# Editing an antibody against dynein light chain

The binder covers a largely helical face of dynein light chain, lined with glutamines and charged side chains, and reaches an adjoining strand and loop. It is an antibody Fv, made of heavy and light variable domains.

Target sequence: MGENKAEIKDTDMTDEMQKQAVQCALQALEQHSPECNVAANIKREFDRRYSPTWHCVVGRNFSSCVTHETNHFIFAYLGHVALLLFKSS

Starting design: VH: QVQLVQSGAEVKKPGSSVKVSCKASGGTFRDYIISWVRQAPGQGLEWMGGIDLFYGTANYAQKFQGRVTITADESTSTAYMELSSLRSEDTAVYYCARSEFYPPGFDFWGQGTLVTVSS VL: DIVMTQSPDSLAVSLGERATINCKSSQSFEISGPKINFVAWYQQKPGQPPKLLIYWASDRASGVPDRFSGSGSGTDFTLTISSLQAEDVAVYYCQQTFTAPKTFGQGTKVEIK

Predicted starting complex, target first:
């Protein structure tokens, strides 16, 4: 069992949207393998809830530089993996 | 609206297998997670396993690992649970239940299928 | 496996009075950052399948009367029926919804005193 730790490192989302991002990602990590299915499922759910177009990266060690809509960005660690989730367009 | 309709009651002998079907209507079948929950007479609810219909991947409670197989057929919008090597303690009502991936609650349930295992 | 333990096993409450059911998990669902609790509550009447009442410990499912409420965090969760009605006679189950196996509590039978 890995750690049940979510650590939000950077975000401009509302508190409610941050909660939805972390909950959705934790559920996806619990239910899905490989990691590409995890990111796809999170992106799919956010497109459904908050309208297209969302982008999601899940992995362990990456750099990113993205342009996103205001209030639609989160970067967090979820135990052993990092989550990048943002809306663009 | 979402509706889950299960196959009819069955009487089985010890050592045999049973396969219960769960036909879904309403919503988009691929978006469902179909779980199987059983309830022995006078007892509580016991989660057996489930299948994520988008990916076709199933998971199982360790208690049932090796005896239970959960599958689905998208063309008929039907999920299946097969339990093998039946024992008398497998006598129960077997429910299928749906959740979305998110949120995870089982918001729609089938009517239940009584499986009786007797010699 | 995460064990969900309910108390009491049965409960008798007068019509119009408050009913309180407790559920304790063997592991905490609380996570640093957002407060998230992966607990659901179900009602089951005789001869019927269970009906979802609450998800995420406190969010009421569609069509569920507002007399039903959920609360709690960490390992301790509560279902409250603020004013018991005759139709609320049932067995109530909590469930952890985080990880497989998605285990249920043993159930609490609620009756009219």
């Amino acid at each position: 069992m890995g750690e049940n730790k979510a650590e939000i490192k950077d975000t401009d989302m509302t508190d409610e949207m941050q909660k939805q991002a972390v909950q959705c990602a934790l559920q996806a990590l619990e239910q899905h393998s490989p990691e590409c299915n995890v990111a796809a499922n999170i992106k799919r759910e956010f497109d459904r809830r908050y309208s297209p177009t969302w982008h999601c990266v899940v992995g362990r060690n990456f750099s990113s530089c993205v342009t996103h809509e205001t209030n639609h960005f989160i970067f967090a660690y979820l135990g052993h993996v990092a989550l990048l989730l943002f809306k663009s367009s | 609206q979402v509706q889950l309709v299960q196959s009819g009651a069955e009487v089985k002998k010890p050592g045999s297998s049973v396969k219960v079907s769960c036909k879904a209507s309403g919503g988009t079948f691929r978006d469902y997670i179909i779980s199987w929950v059983r309830q022995a007479p006078g007892q509580g609810l016991e989660w057996m396993g489930g299948i994520d219909l988008f990916y076709g991947t199933a998971n199982y409670a360790q208690k049932f690992q090796g005896r239970v197989t959960i599958t689905a057929d998208e063309s008929t919008s039907t999920a299946y649970m097969e339990l093998s090597s039946l024992r008398s303690e497998d006598t129960a009502v077997y429910y299928c239940a749906r959740s979305e991936f998110y949120p995870p609650g089982f918001d729609f349930w089938g009517q239940g299928t009584l499986v009786t295992v007797s010699s | 496996d995460i064990v969900m333990t309910q108390s009491p096993d049965s409960l008798a409450v007068s019509l119009g009075e408050r009913a309180t059911i407790n559920c304790k998990s063997s592991q905490s669902f609380e996570i640093s950052g957002p407060k998230i609790n992966f607990v659901a509550w179900y009602q089951q009447k005789p001869g019927q399948p269970p009906k979802l009442l609450i998800y995420w410990a406190s969010d009421r499912a569609s069509g569920v009367p507002d007399r039903f409420s959920g609360s709690g965090s960490g390992t301790d969760f509560t279902l409250t029926i603020s004013s018991l009605q005759a139709e609320d006679v049932a067995v109530y189950y909590c469930q952890q919804t985080f990880t497989a196996p998605k285990t249920f509590g043993q159930g609490t039978k609620v009756e009219i005193k």

Binder residues carry H: or L: for the heavy or light chain and are numbered sequentially along each. Residues without a prefix belong to the target, so H32 is a target histidine. Each step edits the running best and is compared with it. All structures and outcomes here are computed, and none has experimental confirmation.

## Step 1: H:P104I

What would you expect from H:P104I? Expect much weaker predicted binding.

H:P104, in CDR-H3, rests against Q27 on a target helix. With isoleucine, the model finds no reliable placement for the binder. Proline restricts the backbone, so it may hold a loop shape that isoleucine cannot. The starting design stays.

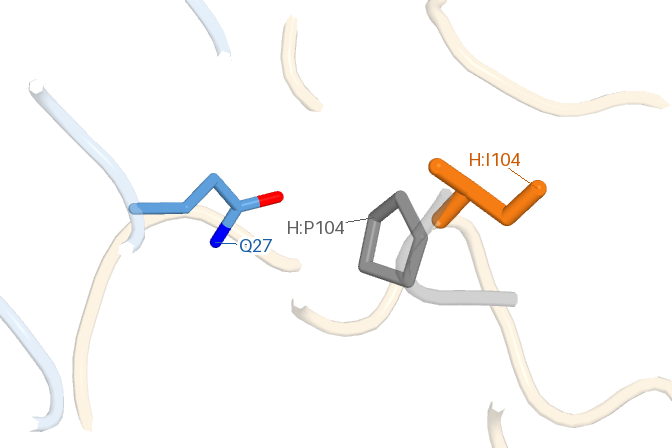
H:P104I beside Q27, with the variant laid onto the earlier pose, the old side chain gray, the new one orange and target residues blue. Each close-up shows one of several predicted models, with close polar atoms joined by dashes; a bond that most other predictions lack is treated as absent in the text.

## Step 2: H:P103I

Would the H:P103I variant be preferred over the running best? Yes, it is predicted to bind far better.

This neighboring proline has no consistent target contact, and isoleucine only grazes Q20 and Q23. The pose shifts, however: H:D31 gains a salt bridge with R48 and H:I33 meets Q27, while H:Y102 loses its hydrogen bonds to Q20 and Q23. The benefit probably comes from reseating the binder. The edit is carried forward.

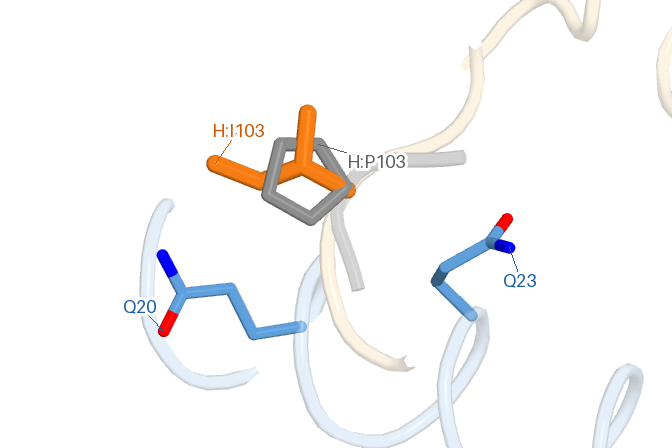
H:P103I near Q20 and Q23, with the old binder laid onto the new pose.

## Step 3: L:S32Y

How is predicted binding affected by L:S32Y? Negatively.

In CDR-L1, serine lightly brushes the target strand at A6, E7 and I8. Tyrosine lies against E7 and makes a backbone hydrogen bond with A6. Elsewhere, L:T99 gains a hydrogen bond to E30 while L:A100 loses contact with it. These changes do not readily explain the decline, and serine stays.

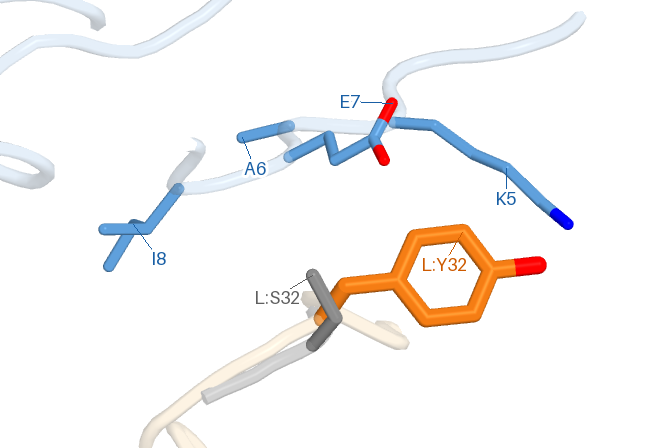
L:S32Y alongside K5, A6, E7 and I8.

## Step 4: H:Y102S

What should happen with H:Y102S? Expect roughly unchanged binding in the model.

This CDR-H3 tyrosine contacts Q20 and R49 and hydrogen-bonds to R49. Serine keeps the Q20 contact and hydrogen-bonds to both E45 and R49. Meanwhile, H:E100 gains a salt bridge with R49, and H:I103 settles against Q20 and R49. The new interactions seem to offset the missing ring. The running best is unchanged.

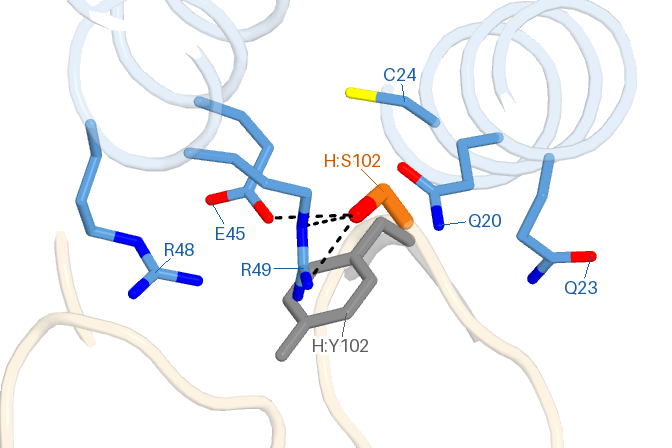
H:Y102S among Q20, Q23, C24, E45, R48 and R49.

## Step 5: L:F38Y

Would L:F38Y be preferred for engaging the target? No, the running best is predicted to bind better.

Either ring at this CDR-L1 position lies against L26, but the variant loses the contact between L:A100 and E30. The added hydroxyl gains no hydrogen bond to the target and may be unwelcome beside a leucine. Phenylalanine stays.

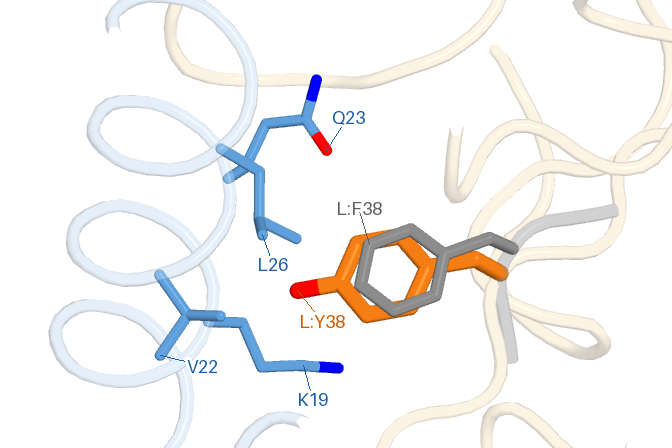
L:F38Y near K19, V22, Q23 and L26.

## Step 6: H:F101H/H:Y102S

How does predicted binding respond to H:F101H/H:Y102S? It improves.

In CDR-H3, H:F101 contacts C24, Q27, N41 and E45, whereas histidine keeps only E45. Serine again hydrogen-bonds to E45 and R49. H:G50 gains a backbone hydrogen bond to Q31 and H:D52 bonds to H32, although the salt bridge from H:D31 to R48 and the contact of L:P34 with D15 disappear.

Serine alone is neutral, so histidine appears to make the difference, at least with serine beside it. A smaller, polar ring may suit these mostly polar surroundings. Both edits are carried forward.

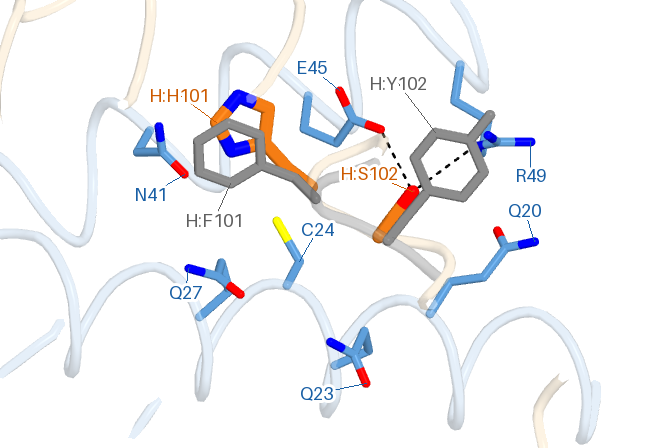
H:F101H/H:Y102S among Q20, C24, Q27, N41, E45 and R49.

## Step 7: L:S32K

What would you expect if L:S32K were applied? Expect about the same predicted binding.

L:S32 now makes backbone hydrogen bonds with A6 and I8 and touches E7. Lysine preserves all this without gaining a salt bridge to E7. Bonding through the main chain plausibly leaves some freedom of side chain, though the tyrosine result suggests limits. Serine is retained.

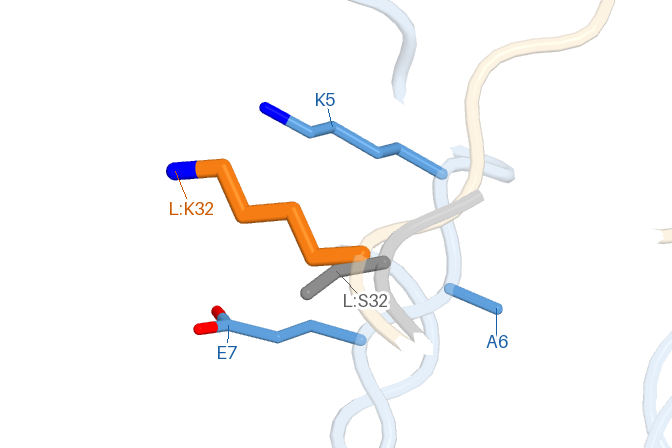
L:S32K beside K5, A6 and E7.

## Step 8: L:A100S

Would the L:A100S variant be favored over the running best? No, neither is predicted to bind better.

This CDR-L3 alanine already hydrogen-bonds to E30 through its backbone. Serine adds a side-chain bond to E30, and H:T57 gains one to the backbone of Q31. Such bonds may merely replace those that polar groups make with water. Alanine stays.

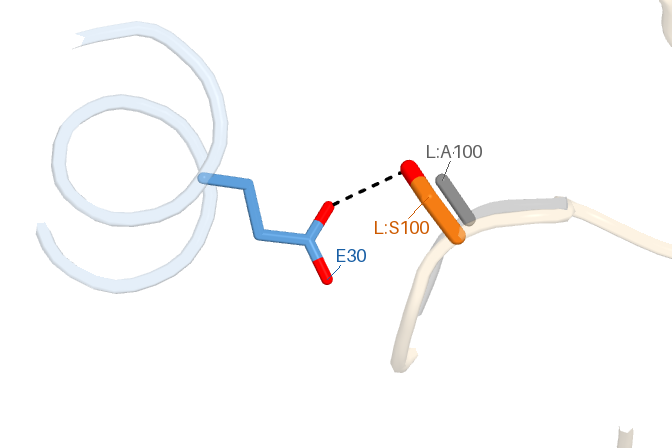
L:A100S next to E30.

## Step 9: L:W56R

How is predicted binding affected by L:W56R? Very negatively.

The CDR-L2 tryptophan spreads across K19, Q20 and Q23 on the target helix. With arginine, the model cannot settle on a convincing complex. Losing the broad ring probably matters, and a positive charge near K19 may add to the cost. Tryptophan stays.

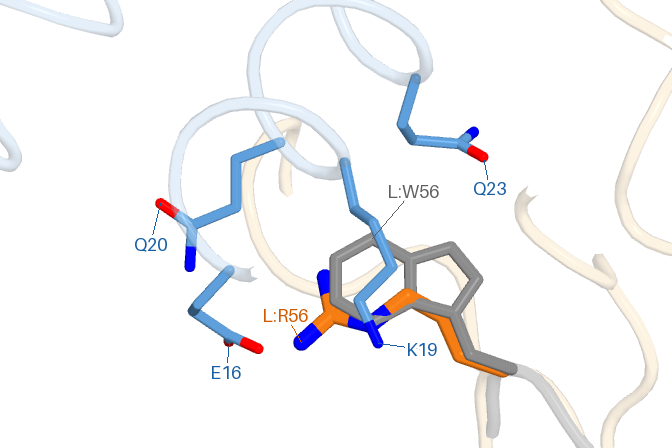
L:W56R near E16, K19, Q20 and Q23, with the variant laid onto the earlier pose.

## Step 10: L:P34I

What would you anticipate from L:P34I? Expect stronger predicted binding.

This CDR-L1 proline touches I8 on the strand and Q18 on the helix. Isoleucine keeps both and also reaches K19, while L:I36 loses contact with V22. A larger hydrophobic side chain may fit better between I8 and the carbon stems of Q18 and K19. The edit is carried forward.

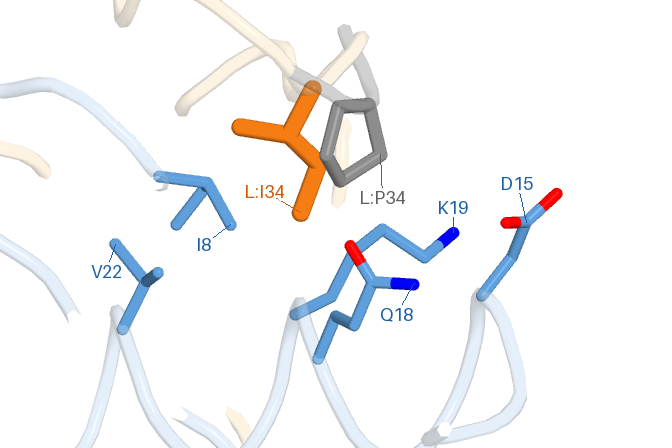
L:P34I among I8, D15, Q18, K19 and V22.

## Step 11: H:F54D/L:W56Y

Would H:F54D/L:W56Y be preferred? No, the running best is predicted to bind far better.

In CDR-H2, aspartate replaces a ring lying against R44 with a salt bridge to it. L:W56 contacts K19 and Q20 and hydrogen-bonds to Q23, whereas tyrosine merely touches Q23. L:D59 also loses its salt bridge with K19. The new charge pair apparently cannot cover these losses, but neither edit can be blamed separately. Both are dropped.

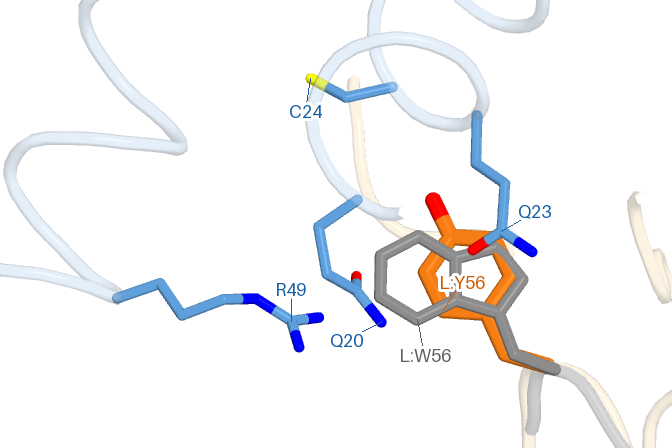
L:W56Y with Q20, Q23, C24 and R49, the old binder laid onto the new pose.

## Step 12: L:D59N

What does L:D59N do to predicted binding? It weakens it greatly.

This CDR-L2 aspartate forms a salt bridge with K19 but also sits near the like-charged E16. Asparagine has a similar shape without the charge, and the variant yields no dependable pose. The attraction to K19 therefore seems to outweigh any repulsion from E16. Aspartate stays.

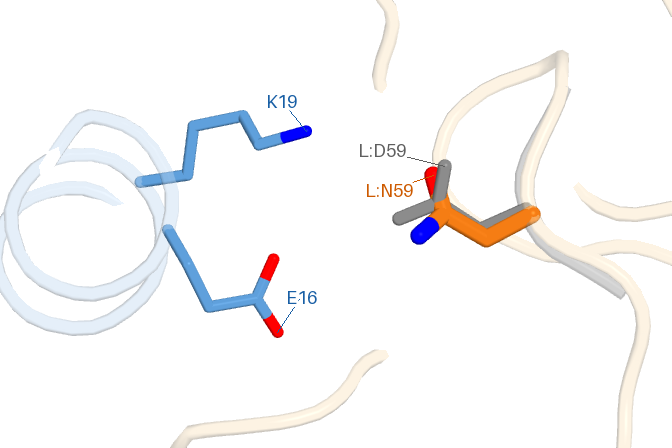
L:D59N near E16 and K19, with the variant laid onto the earlier pose.

## Step 13: H:I33E/H:S102K

What would you expect of H:I33E/H:S102K? Expect far weaker predicted binding.

H:I33, in CDR-H1, leans on Q27, while glutamate finds no lasting contact. Lysine at H:102 touches Q20 and bonds to it through the backbone, but gives up serine's hydrogen bonds to E45 and R49. The pose shifts, and H:D52 leaves Q31 and H32. New contacts, including H:F54 and H:H101 with R48, evidently do not compensate. Either added charge could be responsible, and neither edit is kept.

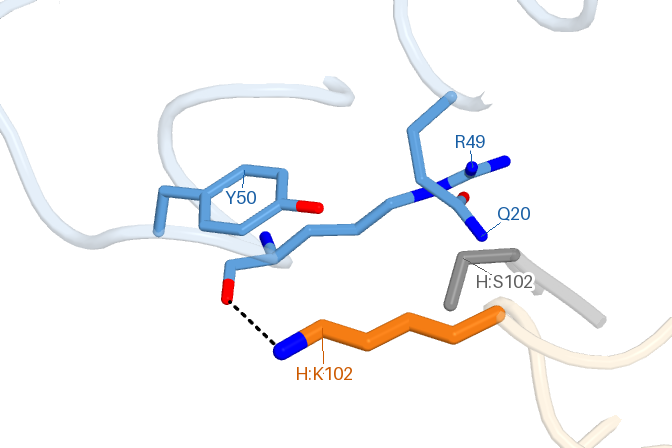
H:S102K near Q20, R49 and Y50, with the old binder laid onto the new pose.

## Step 14: L:W56D/L:F98Y

Would the L:W56D/L:F98Y variant engage the target better? No, its predicted binding is much weaker.

Aspartate forms a salt bridge with K19 but gives up tryptophan's contacts with Q20 and Q23. In CDR-L3, tyrosine touches M1 where phenylalanine touches L26. H:D52 loses contact with Q31, and H:T57 loses hydrogen bonds to Q31 and H32. The edits' effects cannot be separated, though the result fits a need for tryptophan's broad surface. Both are discarded.

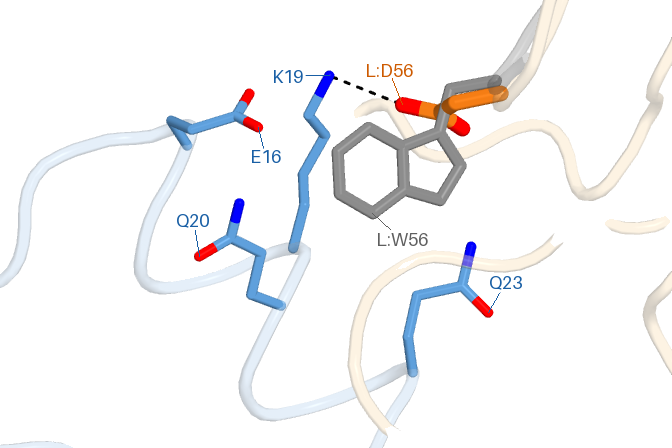
L:W56D among E16, K19, Q20 and Q23.

## Step 15: H:H101Y/H:P104I

How is predicted binding affected by H:H101Y/H:P104I? It falls sharply.

Histidine touches only E45, while tyrosine also reaches C24, Q27, A28, Q31 and N41. Isoleucine adds Q27 to proline's contact with Q23. Despite this wider footprint, H:D52 and H:Y55 both let go of H32, suggesting that a bulkier CDR-H3 unseats CDR-H2. H:P104I is costly alone in the starting design, so tyrosine's share is uncertain. The running best stands.

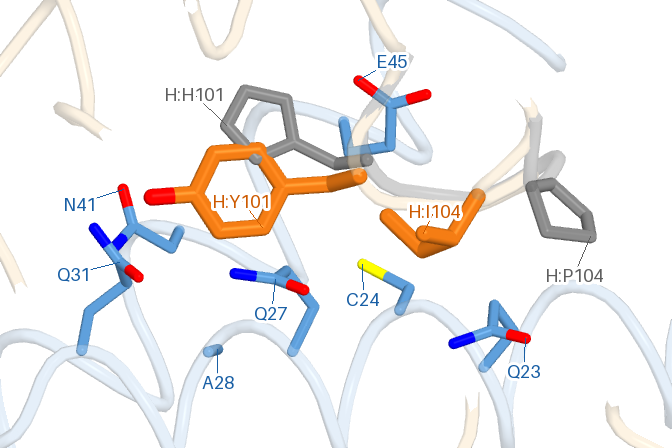
H:H101Y/H:P104I among Q23, C24, Q27, A28, Q31, N41 and E45.

## Step 16: H:I33G/L:T97Q

What would you expect from H:I33G/L:T97Q? Expect much weaker binding in the model.

Glycine removes the side chain that meets Q27. In CDR-L3, glutamine loses threonine's backbone hydrogen bond to Q23, and neither new residue keeps a stable target contact. H:D52 loses its bond to N41, while H:T57 loses its bond to H32 and changes how it bonds to Q31. Either edit might loosen the fit, and both are dropped.

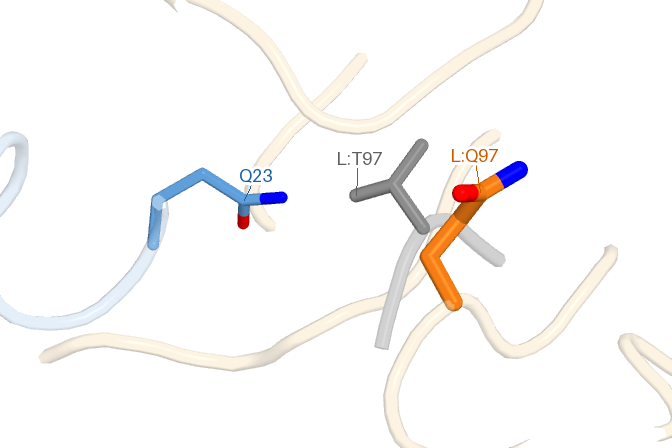
L:T97Q beside Q23.

## What this target wants from a binder

The overall best design comes from step 10 and carries H:F101H/H:Y102S/H:P103I/L:P34I. It is predicted to bind far better than the start, with a confidently modelled interface.

Final design: VH: QVQLVQSGAEVKKPGSSVKVSCKASGGTFRDYIISWVRQAPGQGLEWMGGIDLFYGTANYAQKFQGRVTITADESTSTAYMELSSLRSEDTAVYYCARSEHSIPGFDFWGQGTLVTVSS VL: DIVMTQSPDSLAVSLGERATINCKSSQSFEISGIKINFVAWYQQKPGQPPKLLIYWASDRASGVPDRFSGSGSGTDFTLTISSLQAEDVAVYYCQQTFTAPKTFGQGTKVEIK

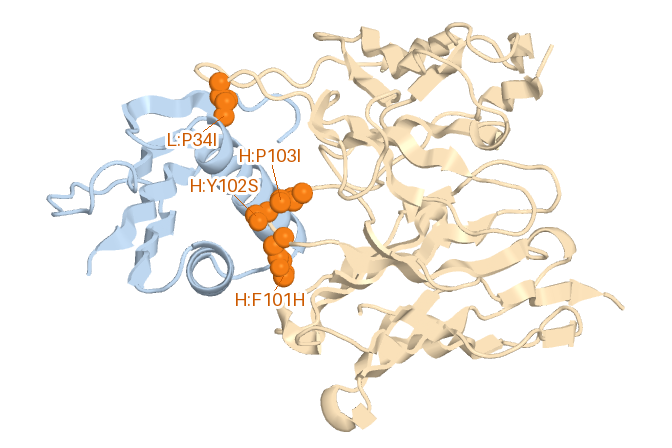
The whole final complex, with the target pale blue, the binder pale orange and side chains that differ from the start as orange spheres.

Along the helix bearing K19, Q20, Q23 and L26, the predictions favor tryptophan at L:56, a negative charge at L:59 and phenylalanine at L:38. Toward the strand, they favor hydrophobic isoleucine at L:34 against I8, with serine or lysine at L:32 bonding through its backbone. Alanine at L:100 suffices for E30.

In CDR-H3, they favor polar histidine and serine at H:101 and H:102 facing E45 and R49, followed by isoleucine at H:103 and proline at H:104. They also favor preserving the hold of H:D52 and H:T57 around Q31 and H32, which erodes in several weaker variants. H:I33, H:F54, L:T97 and L:F98 look worth keeping, though each is only changed alongside another edit.

The predictions argue against replacing L:W56 or H:P104, neutralizing L:D59, or placing tyrosine at L:32 or L:38. Nor do they reliably reward an extra hydrogen bond or salt bridge, especially when it comes at the cost of an aromatic contact or of the fit elsewhere.